The binder covered a stretch of β-strands and adjoining loops on an ImmA/IrrE family metallo-endopeptidase from Clostridium. This surface mixed aromatic and aliphatic side chains with lysines and an exposed strand edge. The binder, a 78-residue minibinder, met it mainly with its first helix and third strand.

Target sequence: MYIENYVKKSINKLIKKYDTDDMIDIVYNNKNLCIYFCKLTKNLNGYYKYLSPKQQLLVVNENLSKQGKQCALFHEYGHCLLKHKGKTFSNSISGAYTKEEYEADMVSAYMFIVHNSIDNERINEIVLPPRVMYLVCKFLK

Starting binder sequence: GKSLNEDELFEAVADVLLLNEEDPFATIAKKVEAQIPGAKATAEDLGDFEILIVDYISKDENGLIPIKIQFTIIKRKN

The two are predicted to dock like this:
């Protein structure tokens, strides 16, 4: 409700600002993000690090499926959008399910829905991490 | 002295990338080799994207068995 509405409002504002509902384009329009894909050998879908407002790193595991890469890209972008500046390499690699991770999953779910035009008839065509899939279903109801 | 494990190597490489965001991968490869002892790095520019390959020989938890670590990092241009 509260964070869900904030996520929707934030993304809809970006859609209006850039005149696009292509969520990948919205991510790449952020000039403060350096975005890389990397073949990671661990169960790490992505990685986000904040150094300064103008120096932020976003890495996505290249080995993920197409949907998985989008989900990971949007999740890590969620940290940028929601200003999760306290993330460090140690926190990101050790990875507990924190409030910030939950919020990033919400961004990922909503951006995924918008980017792929997901509705209730297409839910069964989606293969996403269970935590994100739950939020996709929640946004649709 | 001690060799880096996979996580430590990734963090070190990620720091080089983050601090040198405007450099082409050919330059970043040289910085990786200079700043991470034992790392080998090569770069290739394929037009629409750049590839950075980082190779490193680590040790297992007991420091006895060599473990090869490789990262393939891709930056899509534009």
């Amino acid at each position: 409700m509260y964070i869900e509405n904030y996520v929707k409002k934030s993304i809809n504002k970006l859609i209006k600002k850039y005149d696009t509902d292509d969520m990948i384009d919205i991510v790449y329009n952020n000039k403060n993000l350096c975005i890389y894909f990397c073949k990671l050998t661990k169960n790490l879908n992505g990685y986000y690090k904040y150094l300064s407002p103008k120096q932020q790193l976003l890495v996505v595991n290249e080995n993920l499926s197409k949907q998985g890469k989008q989900c990971a890209l949007f999740h890590e972008y969620g940290h940028c959008l929601l200003k999760h500046k306290g993330k460090t390499f140690s926190n990101s690699i050790s990875g507990a399910y924190t409030k910030e991770e939950y919020e990033a999953d919400m961004v990922s779910a909503y951006m995924f829905i918008v980017h792929n035009s997901i509705d209730n008839e297409r839910i069964n065509e989606i293969v996403l991490p269970p935590r994100v899939m739950y939020l996709v279903c929640k946004f649709l109801k | 002295g001690k060799s880096l494990n996979e996580d430590e190597l990734f963090e070190a490489v990620a720091d080089v990338l983050l601090l040198n965001e405007e450099d082409p991968f050919a330059t970043i490869a040289k910085k990786v080799e200079a700043q991470i002892p034992g790392a080998k790095a090569t770069a290739e520019d394929l037009g629409d994207f750049e590839i950075l390959i980082v190779d490193y020989i680590s040790k297992d938890e007991n420091g006895l068995i060599p473990i090869k670590i490789q990262f393939t990092i891709i930056k899509r241009k534009n």

All structures here were predicted, and every verdict on binding was computed from those models rather than measured. Each step changed the parent, meaning the best design up to that point, and was compared with it.

The first step changed leucine 18 to alanine and was predicted to weaken binding greatly. In the parent, Leu18 of the first helix nestled among the target's Lys49, Leu51, Gln55, Gln56 and Leu57. With alanine, the binder could not be placed reliably. A methyl group probably left too much of this site unfilled.

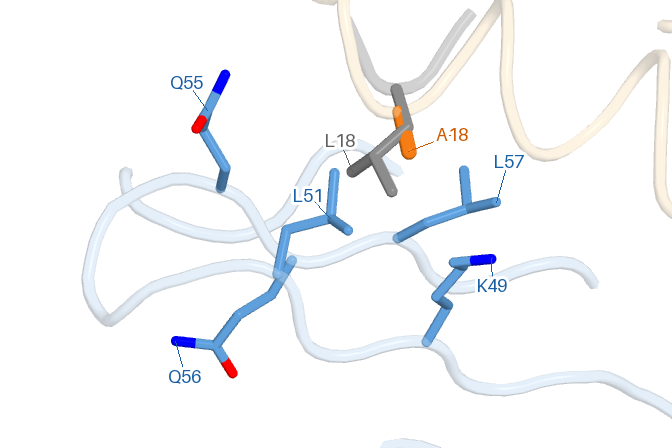
Leucine 18 to alanine, with the old side chain in gray, the new one in orange, and the target's Lys49, Leu51, Gln55, Gln56 and Leu57 in blue. Here and below, any dashes link polar atoms that lie close in one sampled model; a bond that most other predictions lack is treated as absent in the text.

Changing alanine 14 to threonine, also in the first helix, gave a better predicted binder. Alanine had only grazed the target's Leu57, whereas threonine rested against Tyr47 and Leu57 and hydrogen-bonded to Lys49. The binder's Glu11 also gained a backbone hydrogen bond with that lysine. Threonine's methyl and hydroxyl seemed to suit this partly nonpolar, partly polar spot. The variant became the parent.

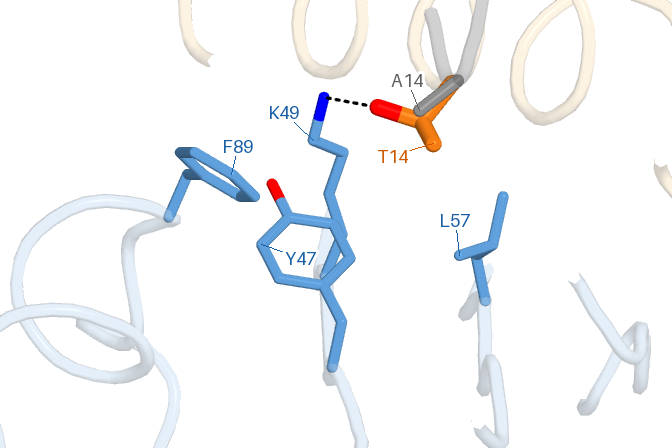
Alanine 14 to threonine, beside the target's Tyr47, Lys49, Leu57 and Phe89.

The next step combined glutamate 6 to aspartate, leucine 18 to phenylalanine, glutamate 21 to proline and arginine 76 to lysine, and it ranked far lower. No dependable complex emerged. In the parent, Glu6 had hydrogen-bonded to the target's Thr41, Glu21 had touched Cys34, and Arg76 had formed a salt bridge with Glu62. A rigid ring may have fitted the Leu18 site badly, but no change was isolated.

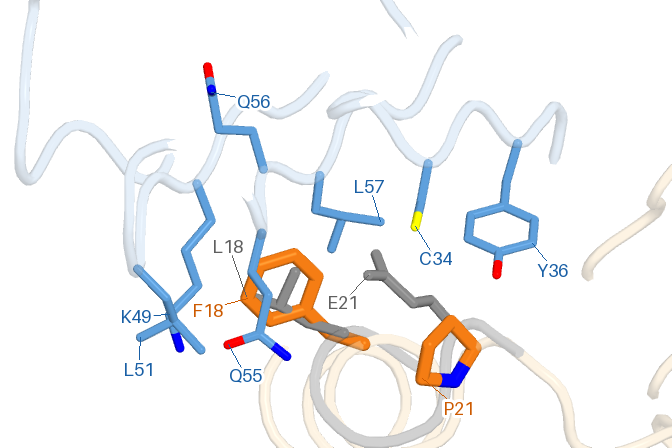
Leucine 18 to phenylalanine and glutamate 21 to proline, with target residues including Cys34, Lys49, Leu51 and Leu57.

Phenylalanine 71 to tyrosine, in the third strand, was predicted to destabilize the complex severely. Phe71 had lain against the target's Cys38 and Leu40, and the variant had no trustworthy binding position. Only a hydroxyl had been added, which suggested that this nonpolar site lacked room or a hydrogen-bonding partner for it.

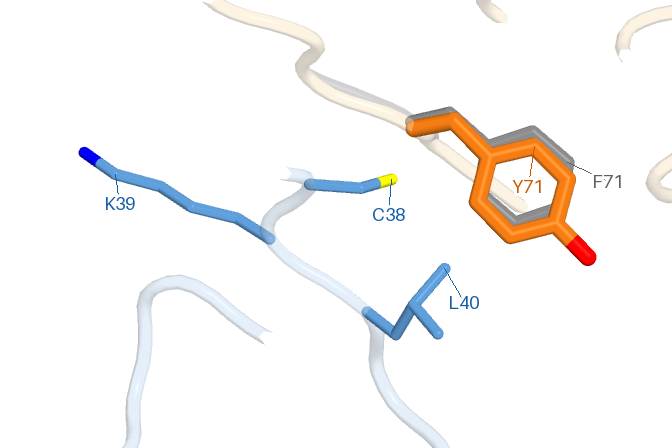
Phenylalanine 71 to tyrosine, laid onto the parent's pose, near the target's Cys38, Lys39 and Leu40.

Leucine 19 to tyrosine, together with leucine 46 to glutamate, ranked higher. Leu19, in the first helix, had only brushed the target's Leu51 and Gln55, while the larger tyrosine settled onto Leu51. Binder position 46, in a loop, made no lasting contact either way. Elsewhere, the binder's Thr72 switched its backbone hydrogen bond from the target's Lys39 to Phe37, Phe71 exchanged Leu40 for Tyr36, and Arg76 bonded to the backbone of Asn30. The gain could not be assigned to one change, and both were carried forward.

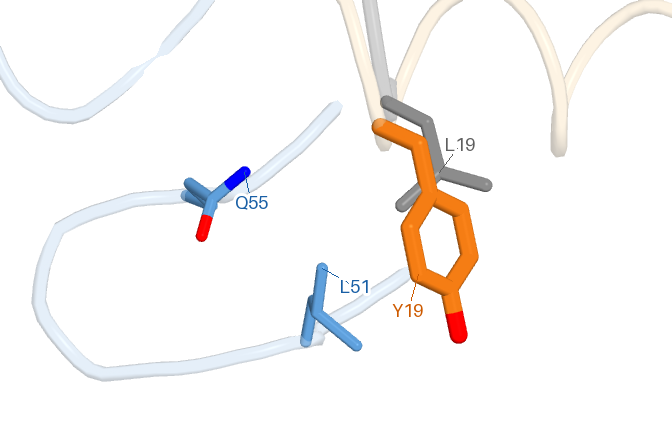
Leucine 19 to tyrosine, next to the target's Leu51 and Gln55.

With phenylalanine 10 to arginine, threonine 14 to phenylalanine, glutamate 21 to histidine and arginine 76 to aspartate, the design was expected to be a much weaker binder. Its placement was uncertain. Phe10, in the first helix, had covered the target's Cys38, Leu40, Tyr47 and Val59, a greasy patch unlikely to welcome a charge. Crowding at position 14, or loss of the hydrogen bonds from Glu21 and Arg76 to the target's backbone, could also have contributed.

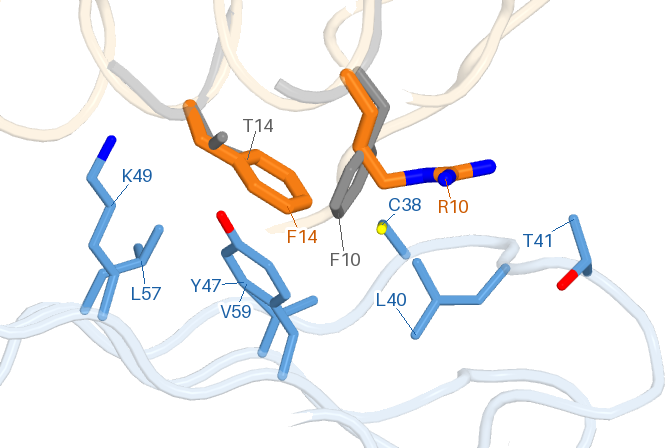
Threonine 14 to phenylalanine and phenylalanine 10 to arginine, with target residues including Leu40, Tyr47, Lys49 and Val59.

Glutamine 70 to phenylalanine, in the third strand, made a poorer predicted binder. Both side chains only skimmed the target's Phe37, Cys38 and Lys39, so the ring added nonpolar surface with little to cover it. The binder's Phe71 lost touch with the target's Tyr36, while Ile74 gained Phe37 and Arg76 gained Tyr28. These mixed shifts did not clearly explain the decline.

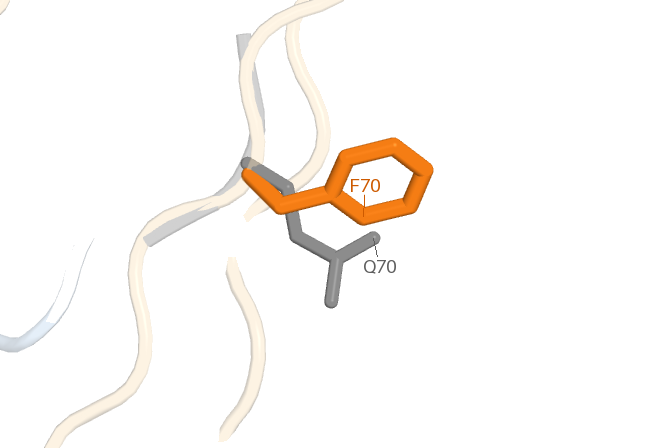
Glutamine 70 to phenylalanine, with no target residue close enough to be drawn.

Pairing glutamate 21 to proline with isoleucine 73 to arginine left the ranking about level, and the parent stayed. In the loop after the first helix, proline kept contact with the target's Cys34 but gave up Gln55 and a hydrogen bond to the Gln56 backbone. In the third strand, arginine leaned on the target's Tyr36 as isoleucine had, presumably through the hydrocarbon part of its side chain.

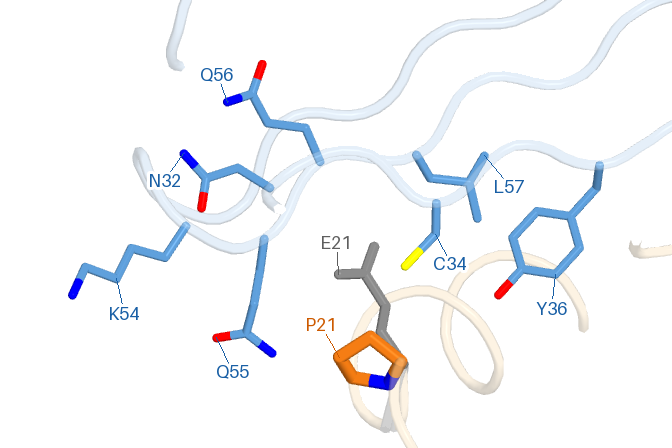
Glutamate 21 to proline, among target residues including Cys34, Gln55 and Gln56.

Glutamate 21 to serine alone also made little difference to predicted binding and was not kept. Like proline, serine retained only the contact with the target's Cys34. Glutamate's reach to Gln55 and Gln56 therefore appeared dispensable.

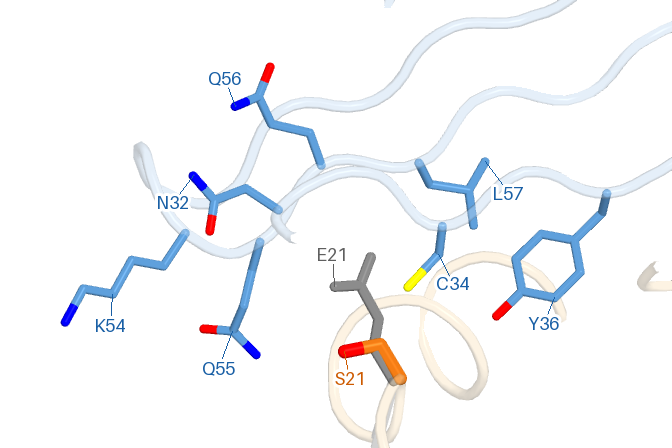
Glutamate 21 to serine, with target residues including Asn32, Cys34, Gln55 and Gln56.

A step combining phenylalanine 10 to tyrosine, glutamate 11 to aspartate, leucine 18 to isoleucine and phenylalanine 71 to leucine was predicted to weaken binding sharply. The model settled on no credible arrangement. Though conservative on paper, the changes reshaped the nonpolar side chains at the heart of the interface. They also shortened Glu11, which had hydrogen-bonded to the target's Tyr47 and formed a salt bridge with Lys49. Their separate effects remained unknown.

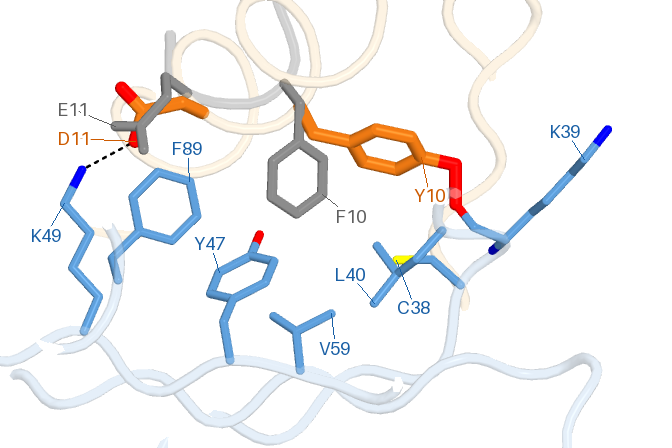
Phenylalanine 10 to tyrosine and glutamate 11 to aspartate, with target residues including Leu40, Tyr47, Lys49 and Val59.

Phenylalanine 25 to valine, in the second helix, ranked far below the parent. Phe25 had rested on the target's Tyr36, whereas valine made no sustained contact with the target. The binder's Arg76 also lost its bond to the target's Asn30 backbone, and new contacts by Asp7 and Ile74 evidently did not compensate. Valine was probably too short to replace the ring, and may also have supported the binder's helix less well.

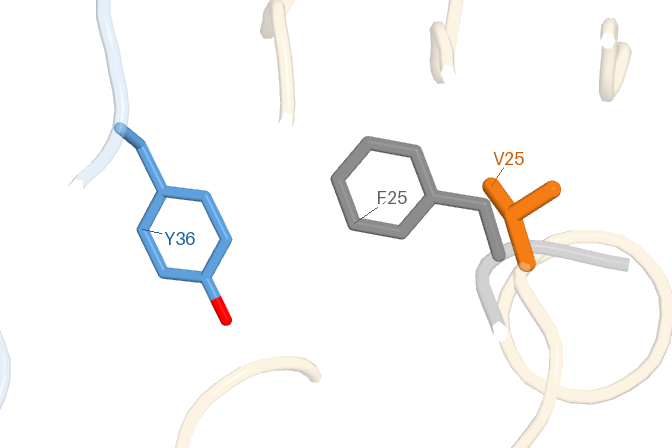
Phenylalanine 25 to valine, beside the target's Tyr36.

Tyrosine 19 to leucine, glutamate 21 to arginine, glutamine 70 to glutamate and isoleucine 73 to phenylalanine were together predicted to stabilize the complex. Arg21 lay along the target's Asn32, Leu33 and Cys34 and hydrogen-bonded to the backbones of Lys31, Asn32, Leu33 and Lys54. Its guanidinium group was well suited to such a cluster of carbonyls. Glu70 formed a salt bridge with the target's Lys39, while Leu19 and Phe73 maintained the contacts with Leu51 and Tyr36. The binder's Arg76 traded its bonds to the target's backbone for contact with Tyr28. No change could be credited alone, and all four entered the new parent.

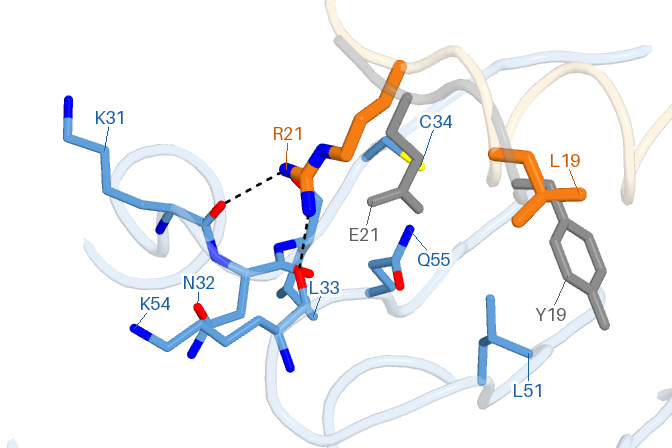
Glutamate 21 to arginine and tyrosine 19 to leucine, with the target's Lys31, Asn32, Leu33, Cys34, Leu51, Lys54 and Gln55.

Threonine 14 to tryptophan, leucine 18 to glutamate, phenylalanine 73 to methionine and arginine 76 to tyrosine produced a far poorer predicted binder. No convincing docking was found. Tryptophan may have been too bulky for threonine's place against the target's Tyr47 and Leu57, and glutamate put a charge where leucine had met Leu51 and Leu57. Either was a plausible cause, though neither was tested alone.

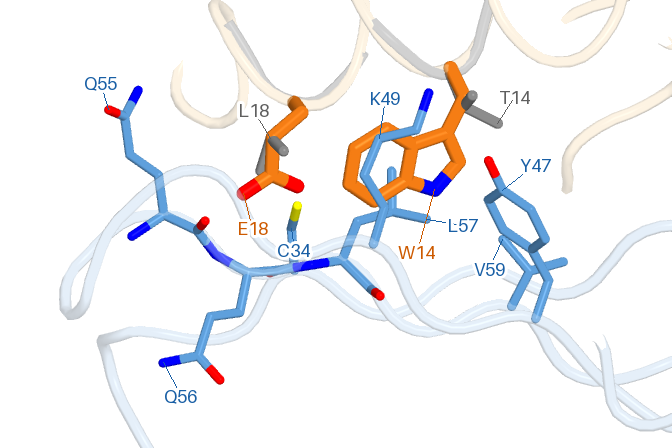
Threonine 14 to tryptophan and leucine 18 to glutamate, laid onto the parent's pose, with target residues including Tyr47, Lys49, Gln55 and Leu57.

The combination of threonine 14 to alanine, glutamate 22 to lysine, glutamate 46 to leucine and phenylalanine 73 to lysine ranked about the same, so the parent was retained. Ala14 again only grazed the target's Leu57, and both it and the binder's Glu11 lost their polar links to Lys49. Loop positions 22 and 46 stayed clear of the target, and Lys73 still met Tyr36. The binder's Phe10 gained the target's Cys38 and Phe71 regained Tyr36, perhaps offsetting the losses. Threonine's earlier advantage thus seemed to depend on context.

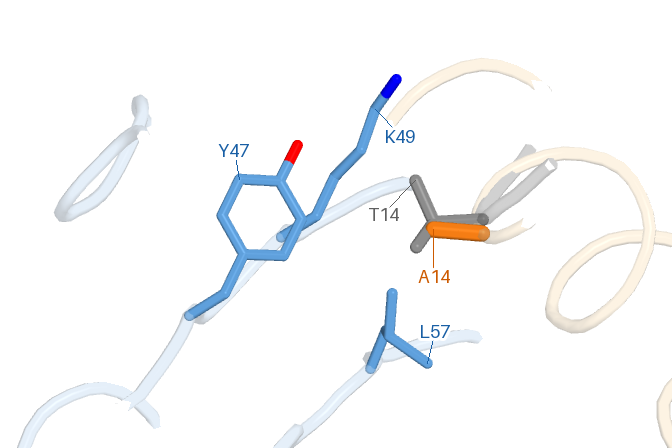
Threonine 14 to alanine, near the target's Tyr47, Lys49 and Leu57.

Changing glutamate 11 to threonine, phenylalanine 25 to tryptophan, phenylalanine 71 to leucine and threonine 72 to methionine was predicted to destabilize the complex greatly. The binder's position became unreliable. Thr72 had paired with the target's Phe37 through its backbone, which methionine could in principle also do. Altering the rings that met the target's Tyr36, Cys38 and Val59 seemed a likelier cause, since both positions had been sensitive to single changes.

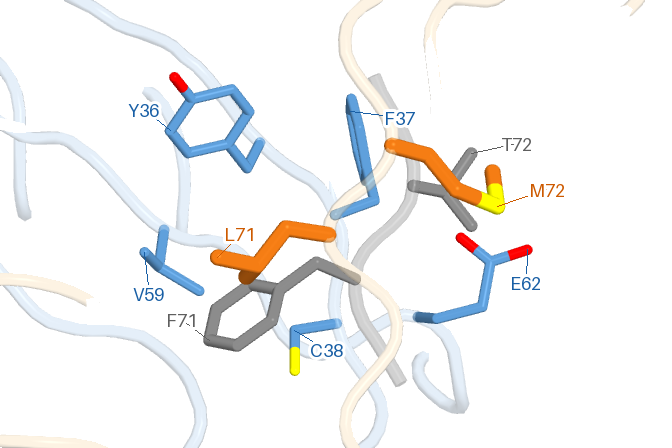
Phenylalanine 71 to leucine and threonine 72 to methionine, with the target's Tyr36, Phe37, Cys38, Val59 and Glu62.

Leucine 19 to glutamate with arginine 21 to methionine left predicted binding roughly unchanged, and neither was adopted. Glu19 made only glancing contact with the target's Leu51 and Gln55. Met21 lay along Asn32, Leu33, Cys34 and Gln55 without arginine's hydrogen bonds, and the binder's Glu70 lost its salt bridge with Lys39. Those polar contacts apparently mattered less than the parent's structure suggested, or methionine's packing made up for them.

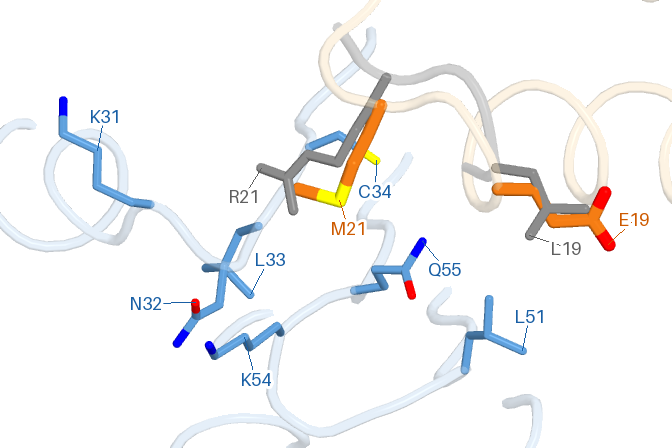
Arginine 21 to methionine and leucine 19 to glutamate, with target residues including Asn32, Leu33, Cys34, Leu51 and Gln55.

Phenylalanine 10 to methionine plus threonine 14 to glutamine was expected to give a much weaker binder. The prediction offered no secure placement. A flexible chain replaced the ring on the target's Leu40, Tyr47 and Val59, and a longer polar one replaced threonine beside Tyr47 and Leu57. Either could have spoiled the seating of the first helix.

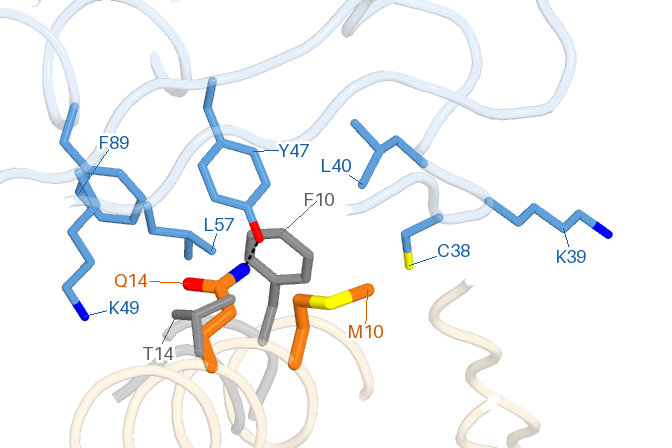
Threonine 14 to glutamine and phenylalanine 10 to methionine, with target residues including Leu40, Tyr47, Lys49 and Leu57.

Phenylalanine 73 to valine ranked alongside the parent and did not replace it. Valine still reached the target's Tyr36, and the binder's Phe71 regained that contact, while Leu19 slipped off Leu51 and Arg76 moved from Tyr28 to the Leu33 backbone. Unlike position 25, position 73 appeared to need no ring against this tyrosine.

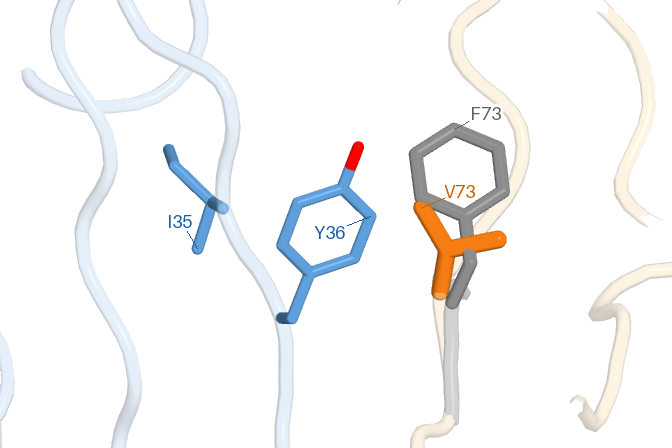
Phenylalanine 73 to valine, beside the target's Ile35 and Tyr36.

Glutamate 11 to serine had little effect on predicted binding, and the parent stood. Serine gave up the contacts with the target's Tyr47 and the salt bridge with Lys49, but kept the backbone hydrogen bond and formed another to that lysine. The binder's Leu18 also gained the target's Cys34. A small neutral partner for Lys49 seemed to suffice here.

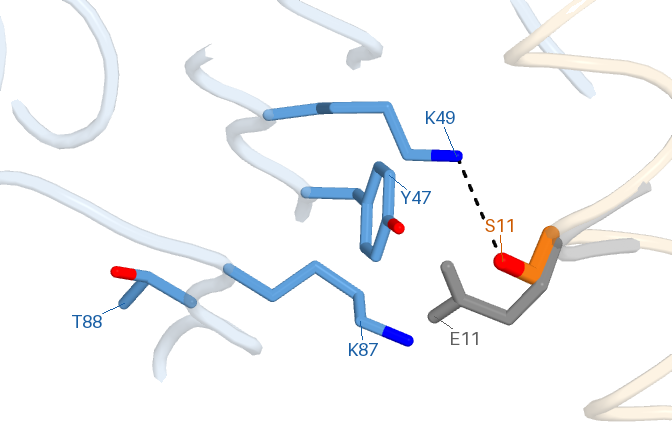
Glutamate 11 to serine, near the target's Tyr47, Lys49, Lys87 and Thr88.

The best design overall came from the step that introduced Arg21. It ranked far higher than the start, and its interface was predicted with confidence. It differed from the start by Thr14, Arg21, Glu46, Glu70 and Phe73, with position 19 back at leucine.

Final binder sequence: GKSLNEDELFEAVTDVLLLNREDPFATIAKKVEAQIPGAKATAEDEGDFEILIVDYISKDENGLIPIKIEFTFIKRKN

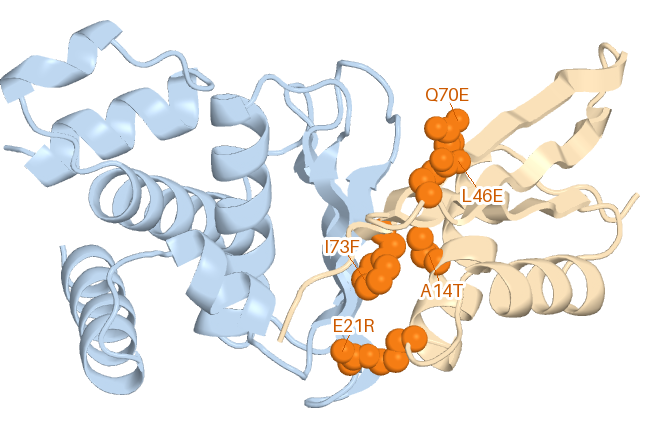
The whole final complex, with the target in pale blue, the binder in pale orange, and side chains that differ from the start as orange spheres.

The predictions favored a binder that preserved its nonpolar anchors: Leu18 beside the target's Leu51 and Leu57, Phe25 on Tyr36, and Phe71 on Cys38 and Val59. Shrinking either of the first two, or adding a hydroxyl to the third, was enough for a large predicted loss. Phe10, on the target's Leu40, Tyr47 and Val59, probably belonged with them, although it was only changed in combinations. Position 14 favored a small residue, with threonine preferred in the direct comparison, and every variant with a larger one there ranked far lower.

Around these anchors, the best model paired the binder's Thr72 backbone with the target's Phe37, offered Glu11, Thr14 and Asp15 to Lys49, and placed Arg21 by the target's backbone carbonyls and Glu70 by Lys39. Binder positions 11, 19, 21 and 73 accepted quite different side chains, making them the safer places to vary. The predictions argued against a ring at position 70, bulk at position 14, and even conservative-looking changes to the anchors.